# Editing an antibody against a PadR regulator

A tryptophan offers its broad ring from a strand of this target, the PadR N-terminal domain-containing transcription regulator from Actinomycetes. Nearby, a helix presents a tyrosine and an arginine. The binder is an antibody Fv.

Target: MPRRSWPAEWQRGLLPAVVLGMLNQRPQHGYAIAQELERCGWGTIRGGTLYPTFRNLEAQQLIAGTWEAQDRGPARKYYHLTTDGVRAAAEHRIAWDRLSQSMSGLLGREESHDA

Starting design: VH: QVQLQESGPGLVKPSETLSLTCTVSGGSISSGSYYWGWIRQPPGKGLEWIGSIYYSGLTYYNPSLKSRVTISVDTSKNQFSLKMNSMTAADTAVYYCARNGEREDFDDEALPGGLIDYWGQGTLVTVSS VL: QSALTQPPSVSGAPGQRVAISCTGSSANIGARMFVHWYQQLPRTAPKLLIYGNSKRPSGVPDRFSGSQSGTSASLVITGLQPEDEADYFCQSLDSSTSGSVFGTGTKVTVL

Predicted structure:
């Protein structure tokens, strides 16, 4: 059982915003993103979920990839935010703050409404 | 087993537009694990990558052909297509559709990027002047 | 873009060893992009032979092997057999285009 459990549909819906936020901190390759998400309690993120998210963000021109040679092993593609991607990451953070407040109002009022 | 089959005209007049369709069977074009590609081979010559498409519509093109090539996908028909404008005699070739791996890193569950594991049988397109 | 460079032809007697070179640049093989190899028998579509530099898909005999070093890759056929007479193409991704580049092709002739 994962340490933290929430509906899988929420992960799929939020994954693009989370990817933008993580890349806003630093460029990363897909394996590193998957590892960090697992460390943060998202469970195992399969390539079949993660890479389509990258493709969609690339199609929107919010991220771009650069191939980097490695000292050992094969080349890896590192993703970074475009200028539009930086703006989208900031907008998503604001939208999340608003959504989380709205959800708390709609879902969490039971604890405060014992009267 | 996945199969790819090219269809379209075998003869194209100079300056006209080539239109080919690849029908995928035994698998889904909507898989997030693959790009779908077009490659051509002039008679007696080597292979040239034309371009590839992801099922969402993201495309990559050979820069030498990009100005006159459009690749598209129709997920409802499990098909993807090639249009190439301004055909000349130099474009006479066998045209193949192909399934390409998508992954940037290699693992046992997915094919490495660029790898072609299934090819169509090819269709000869002759540009007659 | 540029094709990967292969010798136009190589030949050997049955049972012999032949090697096919595939030379690229710092934008593809030299960047450690994977190299894949395809066999094309006469009048047929190419077929995957070696992937990920050195891996054999199921059904490919172990007399076929691949390797990569620097900006080059190599396909080796040991115990050459008459059915190995075909065209062989290498392929890699190219970092400058984010697409594929193929080798110029090598015809293997079995004497």
């Amino acid at each position: 059982m994962p340490r933290r459990s929430w509906p899988a549909e929420w992960q799929r819906g939020l994954l693009p915003a989370v990817v933008l936020g993580m890349l806003n901190q630093r460029p990363q390759h897909g394996y590193a993103i998957a590892q960090e998400l697992e460390r943060c309690g998202w469970g195992t993120i399969r390539g079949g979920t993660l890479y389509p998210t990258f493709r969609n963000l690339e199609a929107q021109q919010l991220i771009a990839g650069t191939w980097e040679a490695q000292d050992r092993g094969p080349a890896r593609k590192y993703y970074h935010l475009t200028t539009d991607g930086v703006r989208a990451a900031a907008e998503h953070r604001i939208a999340w703050d608003r959504l989380s407040q709205s959800m708390s109002g709609l879902l969490g009022r039971e604890e405060s409404h014992d009267a | 087993q996945v199969q790819l089959q090219e269809s379209g005209p075998g003869l194209v007049k100079p300056s006209e537009t080539l239109s080919l369709t690849c029908t995928v069977s035994g698998g889904s074009i909507s898989s997030g694990s693959y790009y779908w590609g077009w490659i051509r081979q002039p008679p007696g010559k080597g292979l040239e990558w034309i371009g590839s498409i992801y099922y969402s519509g993201l495309t990559y093109y050979n820069p030498s052909l990009k100005s006159r090539v459009t690749i598209s996908v129709d997920t409802s028909k499990n098909q993807f297509s090639l249009k190439m404008n301004s055909m000349t005699a130099a474009d006479t070739a066998v045209y193949y559709c192909a399934r390409n791996g998508e992954r940037e890193d290699f693992d046992d569950e997915a094919l490495p990027g660029g790898l072609i594991d299934y090819w169509g049988q090819g269709t000869l397109v002759t540009v007659s002047s | 873009q540029s094709a990967l460079t292969q010798p136009p032809s190589v030949s050997g007697a049955p049972g012999q060893r032949v090697a096919i070179s595939c030379t690229g640049s710092s934008a593809n093989i030299g960047a450690r992009m994977f190299v894949h190899w395809y066999q094309q028998l006469p009048r047929t579509a190419p077929k995957l032979l070696i992937y990920g530099n050195s891996k054999r898909p199921s059904g490919v005999p172990d007399r076929f092997s691949g390797s990569q070093s620097g900006t080059s890759a190599s396909l080796v056929i040991t115990g050459l057999q008459p059915e190995d007479e075909a065209d062989y193409f290498c392929q890699s991704l190219d970092s400058s285009t984010s697409g594929s580049v193929f080798g110029t092709g090598t015809k293997v002739t079995v004497l």

All structures and binding effects here are a model's estimates, presumably sensible but never measured. Numbering is sequential along each chain. Residues marked heavy or light are the antibody's, and the rest are the target's.

## Heavy L to H at position 58, D to Y at position 105

What happens when rings replace a leucine and an aspartate?

Result: The predicted effect is negative. Heavy L58 originally rests against R55 and E58, while heavy D105 hydrogen-bonds to Y51. The mutant cannot be placed reliably, so the cause is unclear.

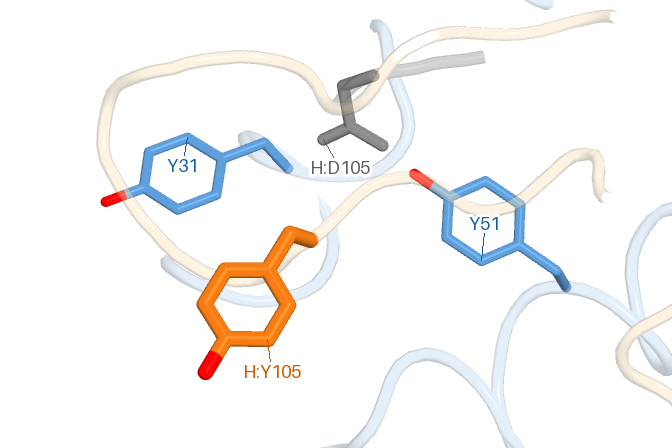
Heavy D to Y at position 105 near Y31 and Y51, overlaid on the earlier pose, with the old side chain gray, the new orange and the target blue. Dashes in these pictures mark polar contacts in a single prediction; the description keeps to bonds found in a majority of the models.

## Heavy Y to K at position 55, R to L at position 103

How does moving a positive charge from CDR-H3 to CDR-H2 fare?

Result: The mutant scores far below the starting design, and its pose is uncertain. Heavy Y55 only grazes P52, but heavy R103 lies against G47 and Y51, which a shorter leucine may not reach.

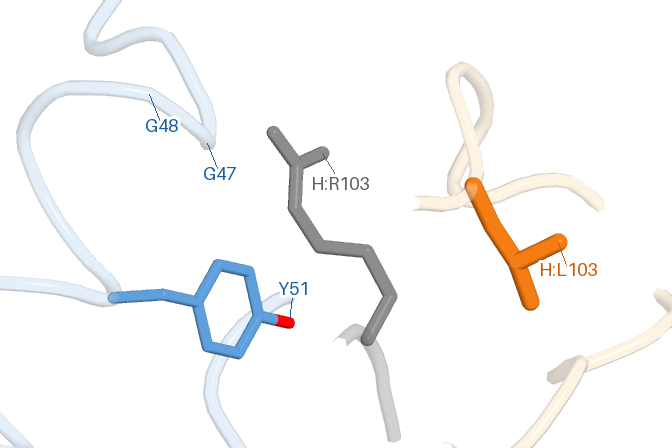
Heavy R to L at position 103 near G47 and Y51, overlaid on the earlier pose.

## Heavy S to D at position 31; light S to A at position 95, G to A at position 99

What do an acid in CDR-H1 and two alanines in CDR-L3 do?

Result: The combination is computed to be strongly unfavorable. Of the original residues, only light S95 steadily touches the target, at W67. With no dependable pose, the contacts offer no explanation.

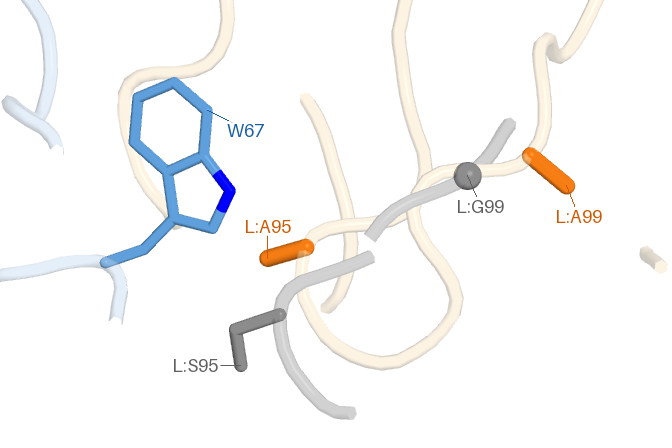
Light S to A at position 95 and G to A at position 99, with W67.

## Heavy L to N at position 58; light F to L at position 34, S to T at position 95

What follows from reshaping these contact residues together?

Result: The predicted effect is negative, and no clear pose emerges. Leucine lacks the flat ring that light F34 lays against P74. Packing on R55, E58 and W67 may also be disturbed.

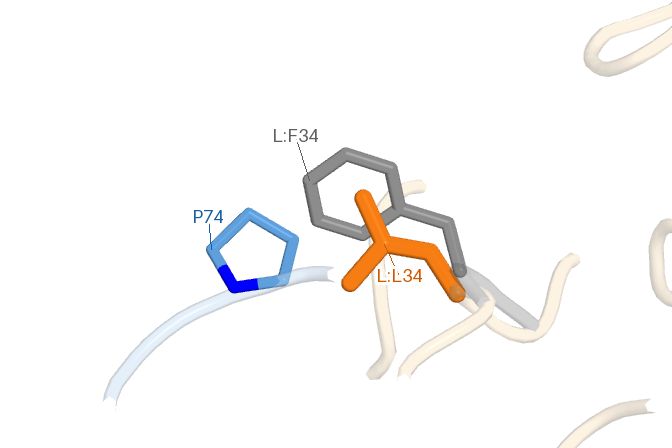
Light F to L at position 34 beside P74, overlaid on the earlier pose.

## Heavy G to L at position 113; light S to A at position 95, G to A at position 99

How do the same alanines fare alongside a leucine in CDR-H3?

Result: This mutant scores above the starting design and becomes the best design so far, with all three edits carried forward. Heavy L113 packs against W67, where glycine had no steady contact. Light S98 gains a hydrogen bond to W67, while light A95 only brushes it and light L93 lets go. Light A99 stays off the target.

Leucine suits a greasy ring and plausibly helps, but this mutant also lacks the aspartate that accompanied the alanines earlier.

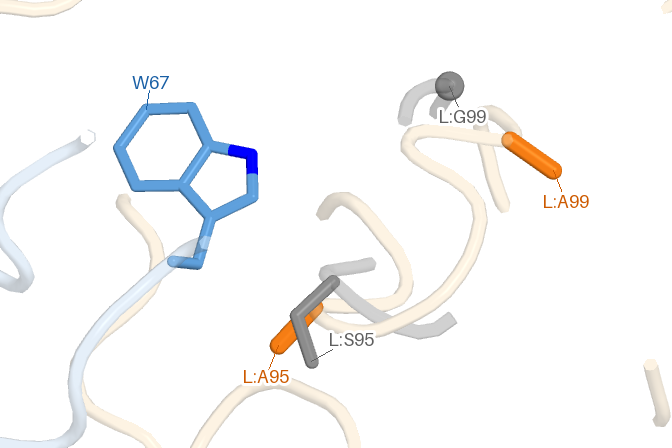
Light S to A at position 95 and G to A at position 99, beside W67.

## Heavy Y to G at position 35, Y to F at position 55, E to Q at position 104

What if a ring, a hydroxyl and a charge are removed?

Result: The predicted effect is strongly negative, and the pose is unresolved. Heavy Y35 packs on R55, and heavy E104 forms a salt bridge with it. Glycine has no side chain and glutamine no charge, so R55 probably loses two partners. Heavy Y55 only skims N56.

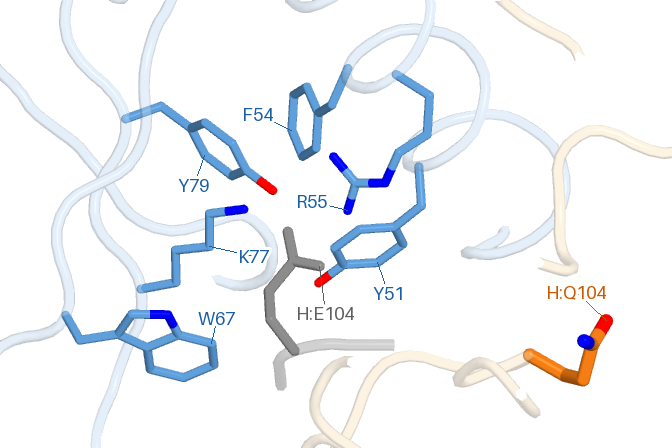
Heavy E to Q at position 104 near Y51, R55 and Y79, overlaid on the earlier pose.

## Heavy Y to L at position 35, Y to N at position 54

How do smaller side chains compare with these tyrosines?

Result: They are computed to be unfavorable together. Both tyrosines pack on R55, whereas heavy L35 has no steady contact and heavy N54 just reaches P52. Heavy Y60 picks up R55, apparently without making up the loss.

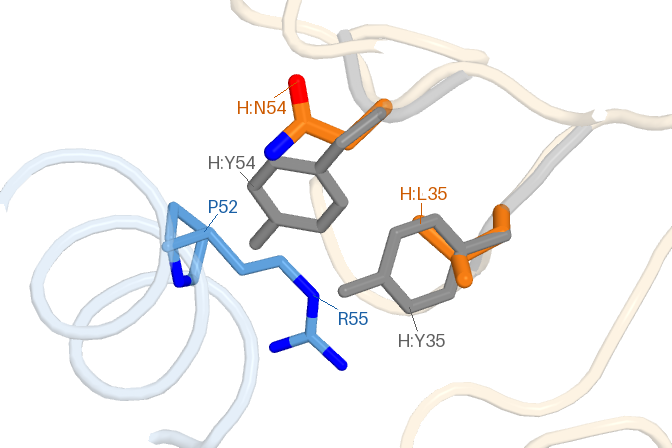
Heavy Y to N at position 54 and Y to L at position 35 near P52 and R55, with the old binder overlaid on the new pose.

## Heavy R to K at position 103, D to R at position 105

What comes of keeping one charge and reversing another?

Result: The mutant scores far below the best design so far and has no trustworthy pose. Heavy D105 hydrogen-bonds to Y51 and the Y31 backbone, a role a long, positive arginine seems ill suited to. Lysine may also cover G47 and Y51 less well than heavy R103.

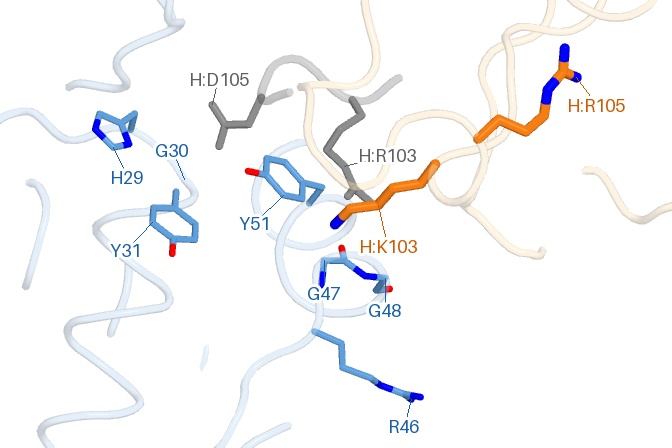
Heavy D to R at position 105 and R to K at position 103 near Y31, G47 and Y51, overlaid on the earlier pose.

## Heavy R to F at position 103; light R to G at position 32, A to S at position 95

What happens when two arginines go and a serine returns?

Result: The predicted effect is negative. Heavy F103 keeps Y51 but loses G47. Light G32 retains the backbone hydrogen bond with A75, but gives up arginine's packing on P74 and its bond to the D71 backbone. Light S95, like alanine, hardly meets W67, so the arginine edits are likelier causes.

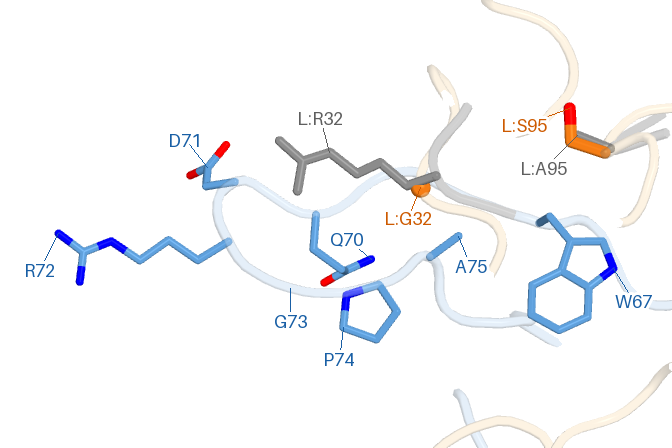
Light R to G at position 32 and A to S at position 95, with W67, D71, P74 and A75.

## Heavy Y to L at position 54, Y to F at position 55, D to F at position 105

How does a more hydrophobic surface fare?

Result: It is computed to be strongly unfavorable, with no reliable placement. Phenylalanine cannot make the side-chain hydrogen bonds of heavy D105 to Y31 and Y51, and leucine removes the heavy Y54 ring from R55. Either could contribute.

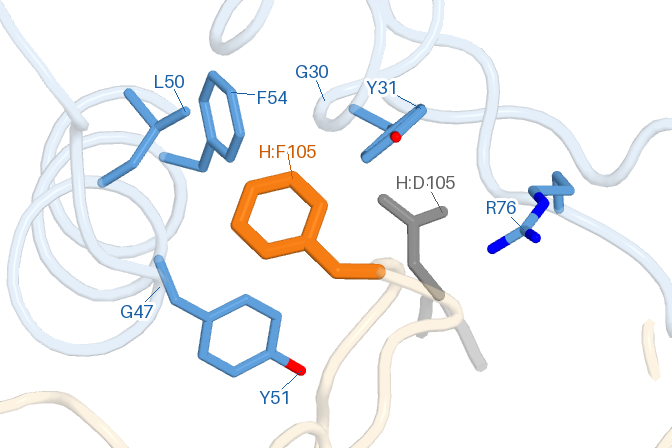
Heavy D to F at position 105, with Y31, Y51 and R76.

## Heavy P to Q at position 112; light F to Y at position 34

What follows from replacing a loop proline and adding a hydroxyl?

Result: The predicted effect is positive, and both edits enter the best design so far. Their own contacts change little: heavy Q112 grazes R55, and light Y34 still packs on P74.

The pose shifts, however. Heavy F106 settles against G30, Y31 and A34, while heavy E102 and E104 lose their salt bridges to R55. Heavy E109 now pairs with R55, and heavy D107 with R76. Removing the rigid proline may let CDR-H3 rearrange, although neither edit is tested alone.

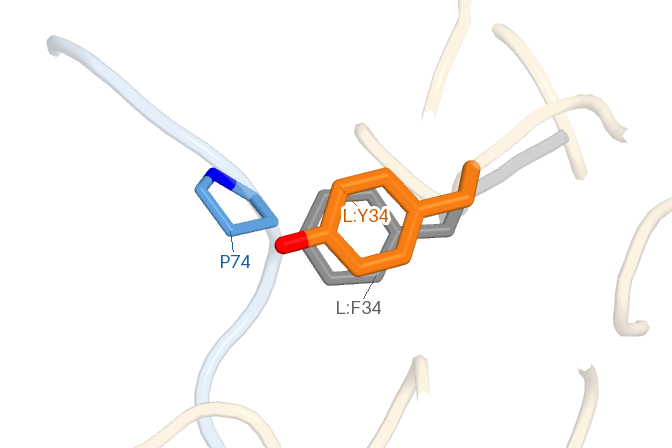
Light F to Y at position 34 beside P74.

## Heavy Y to D at position 35, D to T at position 108; light Y to R at position 34

What does this redistribution of charge do?

Result: The mutant scores far below the best design so far. Heavy D35 turns tyrosine's hydrogen bond to R55 into a salt bridge, light R34 keeps P74, and heavy T108 loses a faint touch on it. Elsewhere, heavy R103 comes close to the like-charged R55, and heavy F106 and D107 lose hydrogen bonds to Y51 and H29. These costs seem to outweigh the new ion pair.

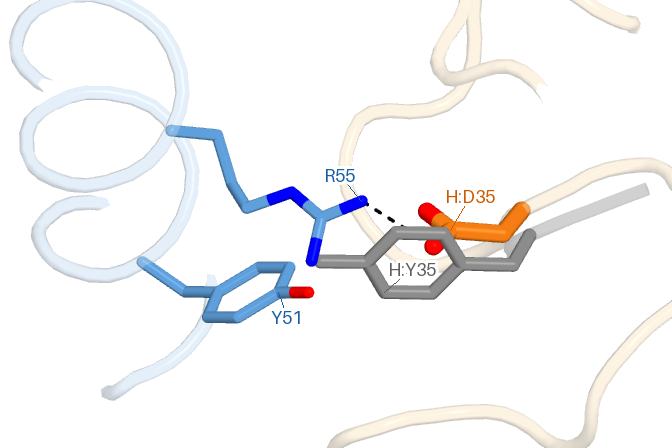
Heavy Y to D at position 35, with Y51 and R55.

## Heavy L to I at position 58, R to F at position 103; light R to G at position 32

How do these arginine edits fare in the shifted pose, alongside an isoleucine?

Result: Here the predicted effect is strongly negative. Heavy F103 loses G47 and Y51, and heavy I58 loses E58. Light G32 keeps only its backbone bond with A75, shedding contacts with A69, G73 and P74. Heavy D107 also releases H29 and Y31, suggesting a wider disturbance.

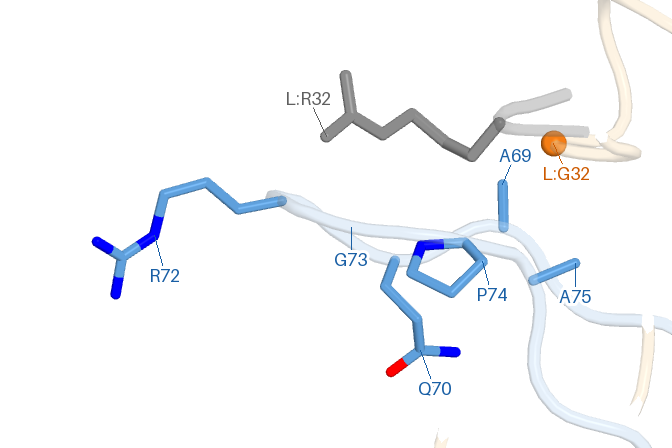
Light R to G at position 32, with A69, G73, P74 and A75.

## Heavy Y to L at position 60, F to Y at position 106

What if one position loses a tyrosine and another gains one?

Result: The pair is computed to be strongly unfavorable. Heavy Y106 adds hydrogen bonds to the backbone of I45, R46 and G47. But heavy L60 cannot keep tyrosine's bond to K77, and heavy D107 loses its bonds to H29 and Y31. The hydroxyl may displace the loop, though the leucine could equally be responsible.

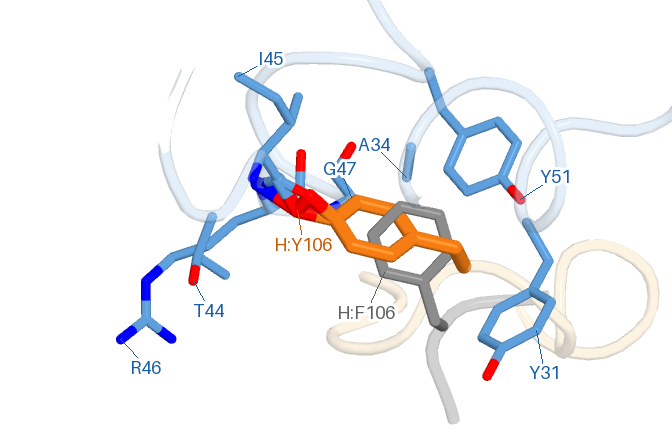
Heavy F to Y at position 106, with Y31, I45, R46, G47 and Y51.

## Heavy Y to I at position 60, R to H at position 103, F to A at position 106

What happens when these large side chains shrink?

Result: The mutant scores far below the best design so far. Heavy A106 keeps its backbone bond to Y51 but vacates the pocket that phenylalanine fills between Y31, A34, L50 and Y51. Heavy I60 loses K77, and heavy H103 loses G47. Each loss could matter.

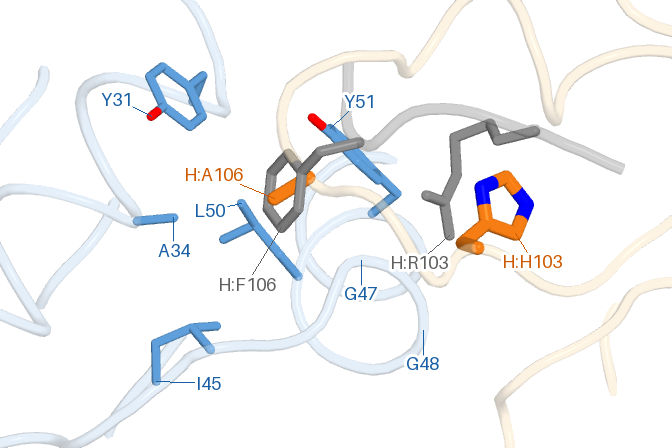
Heavy F to A at position 106 and R to H at position 103, with Y31, A34, G47, L50 and Y51.

## What this target wants

The overall best design carries heavy Q112 and L113 with light Y34, A95 and A99. It scores far above the start, and its modelled interface is moderately confident.

Final design: VH: QVQLQESGPGLVKPSETLSLTCTVSGGSISSGSYYWGWIRQPPGKGLEWIGSIYYSGLTYYNPSLKSRVTISVDTSKNQFSLKMNSMTAADTAVYYCARNGEREDFDDEALQLGLIDYWGQGTLVTVSS VL: QSALTQPPSVSGAPGQRVAISCTGSSANIGARMYVHWYQQLPRTAPKLLIYGNSKRPSGVPDRFSGSQSGTSASLVITGLQPEDEADYFCQSLDASTSASVFGTGTKVTVL

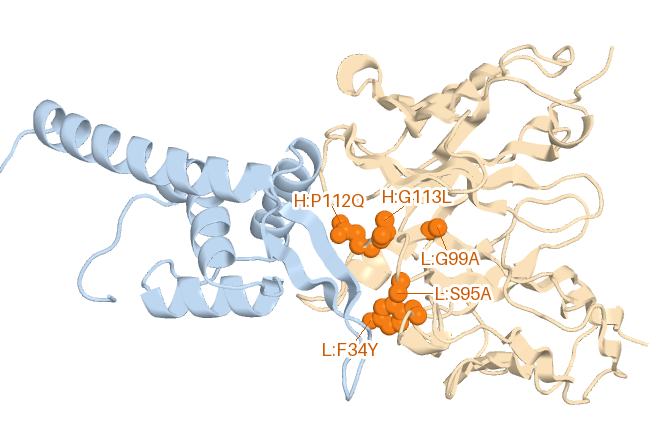
The final complex, with the target pale blue, the binder pale orange and side chains that differ from the start as orange spheres.

Every mutant combines edits, so preferences at single positions are inferences. The predictions favor a CDR-H3 that fills the pocket beside Y51 with phenylalanine at heavy 106 and reaches G47 with arginine at heavy 103. They favor acids at heavy 107, facing H29, Y31 and R76, and at heavy 109, facing R55 and Y79.

Around R55, they favor tyrosines at heavy 35 and 54 and leucine at heavy 58, with heavy Y60 bonding to K77. Light R32 and an aromatic ring at light 34 hold the P74 loop, while heavy A110, light M33 and light S98 meet W67.

The computed results argue against trimming these contact side chains, putting bulky residues at heavy 105, or crowding positive charge near R55. A new salt bridge or hydrogen bond appears to be a poor trade when the existing CDR-H3 contacts give way.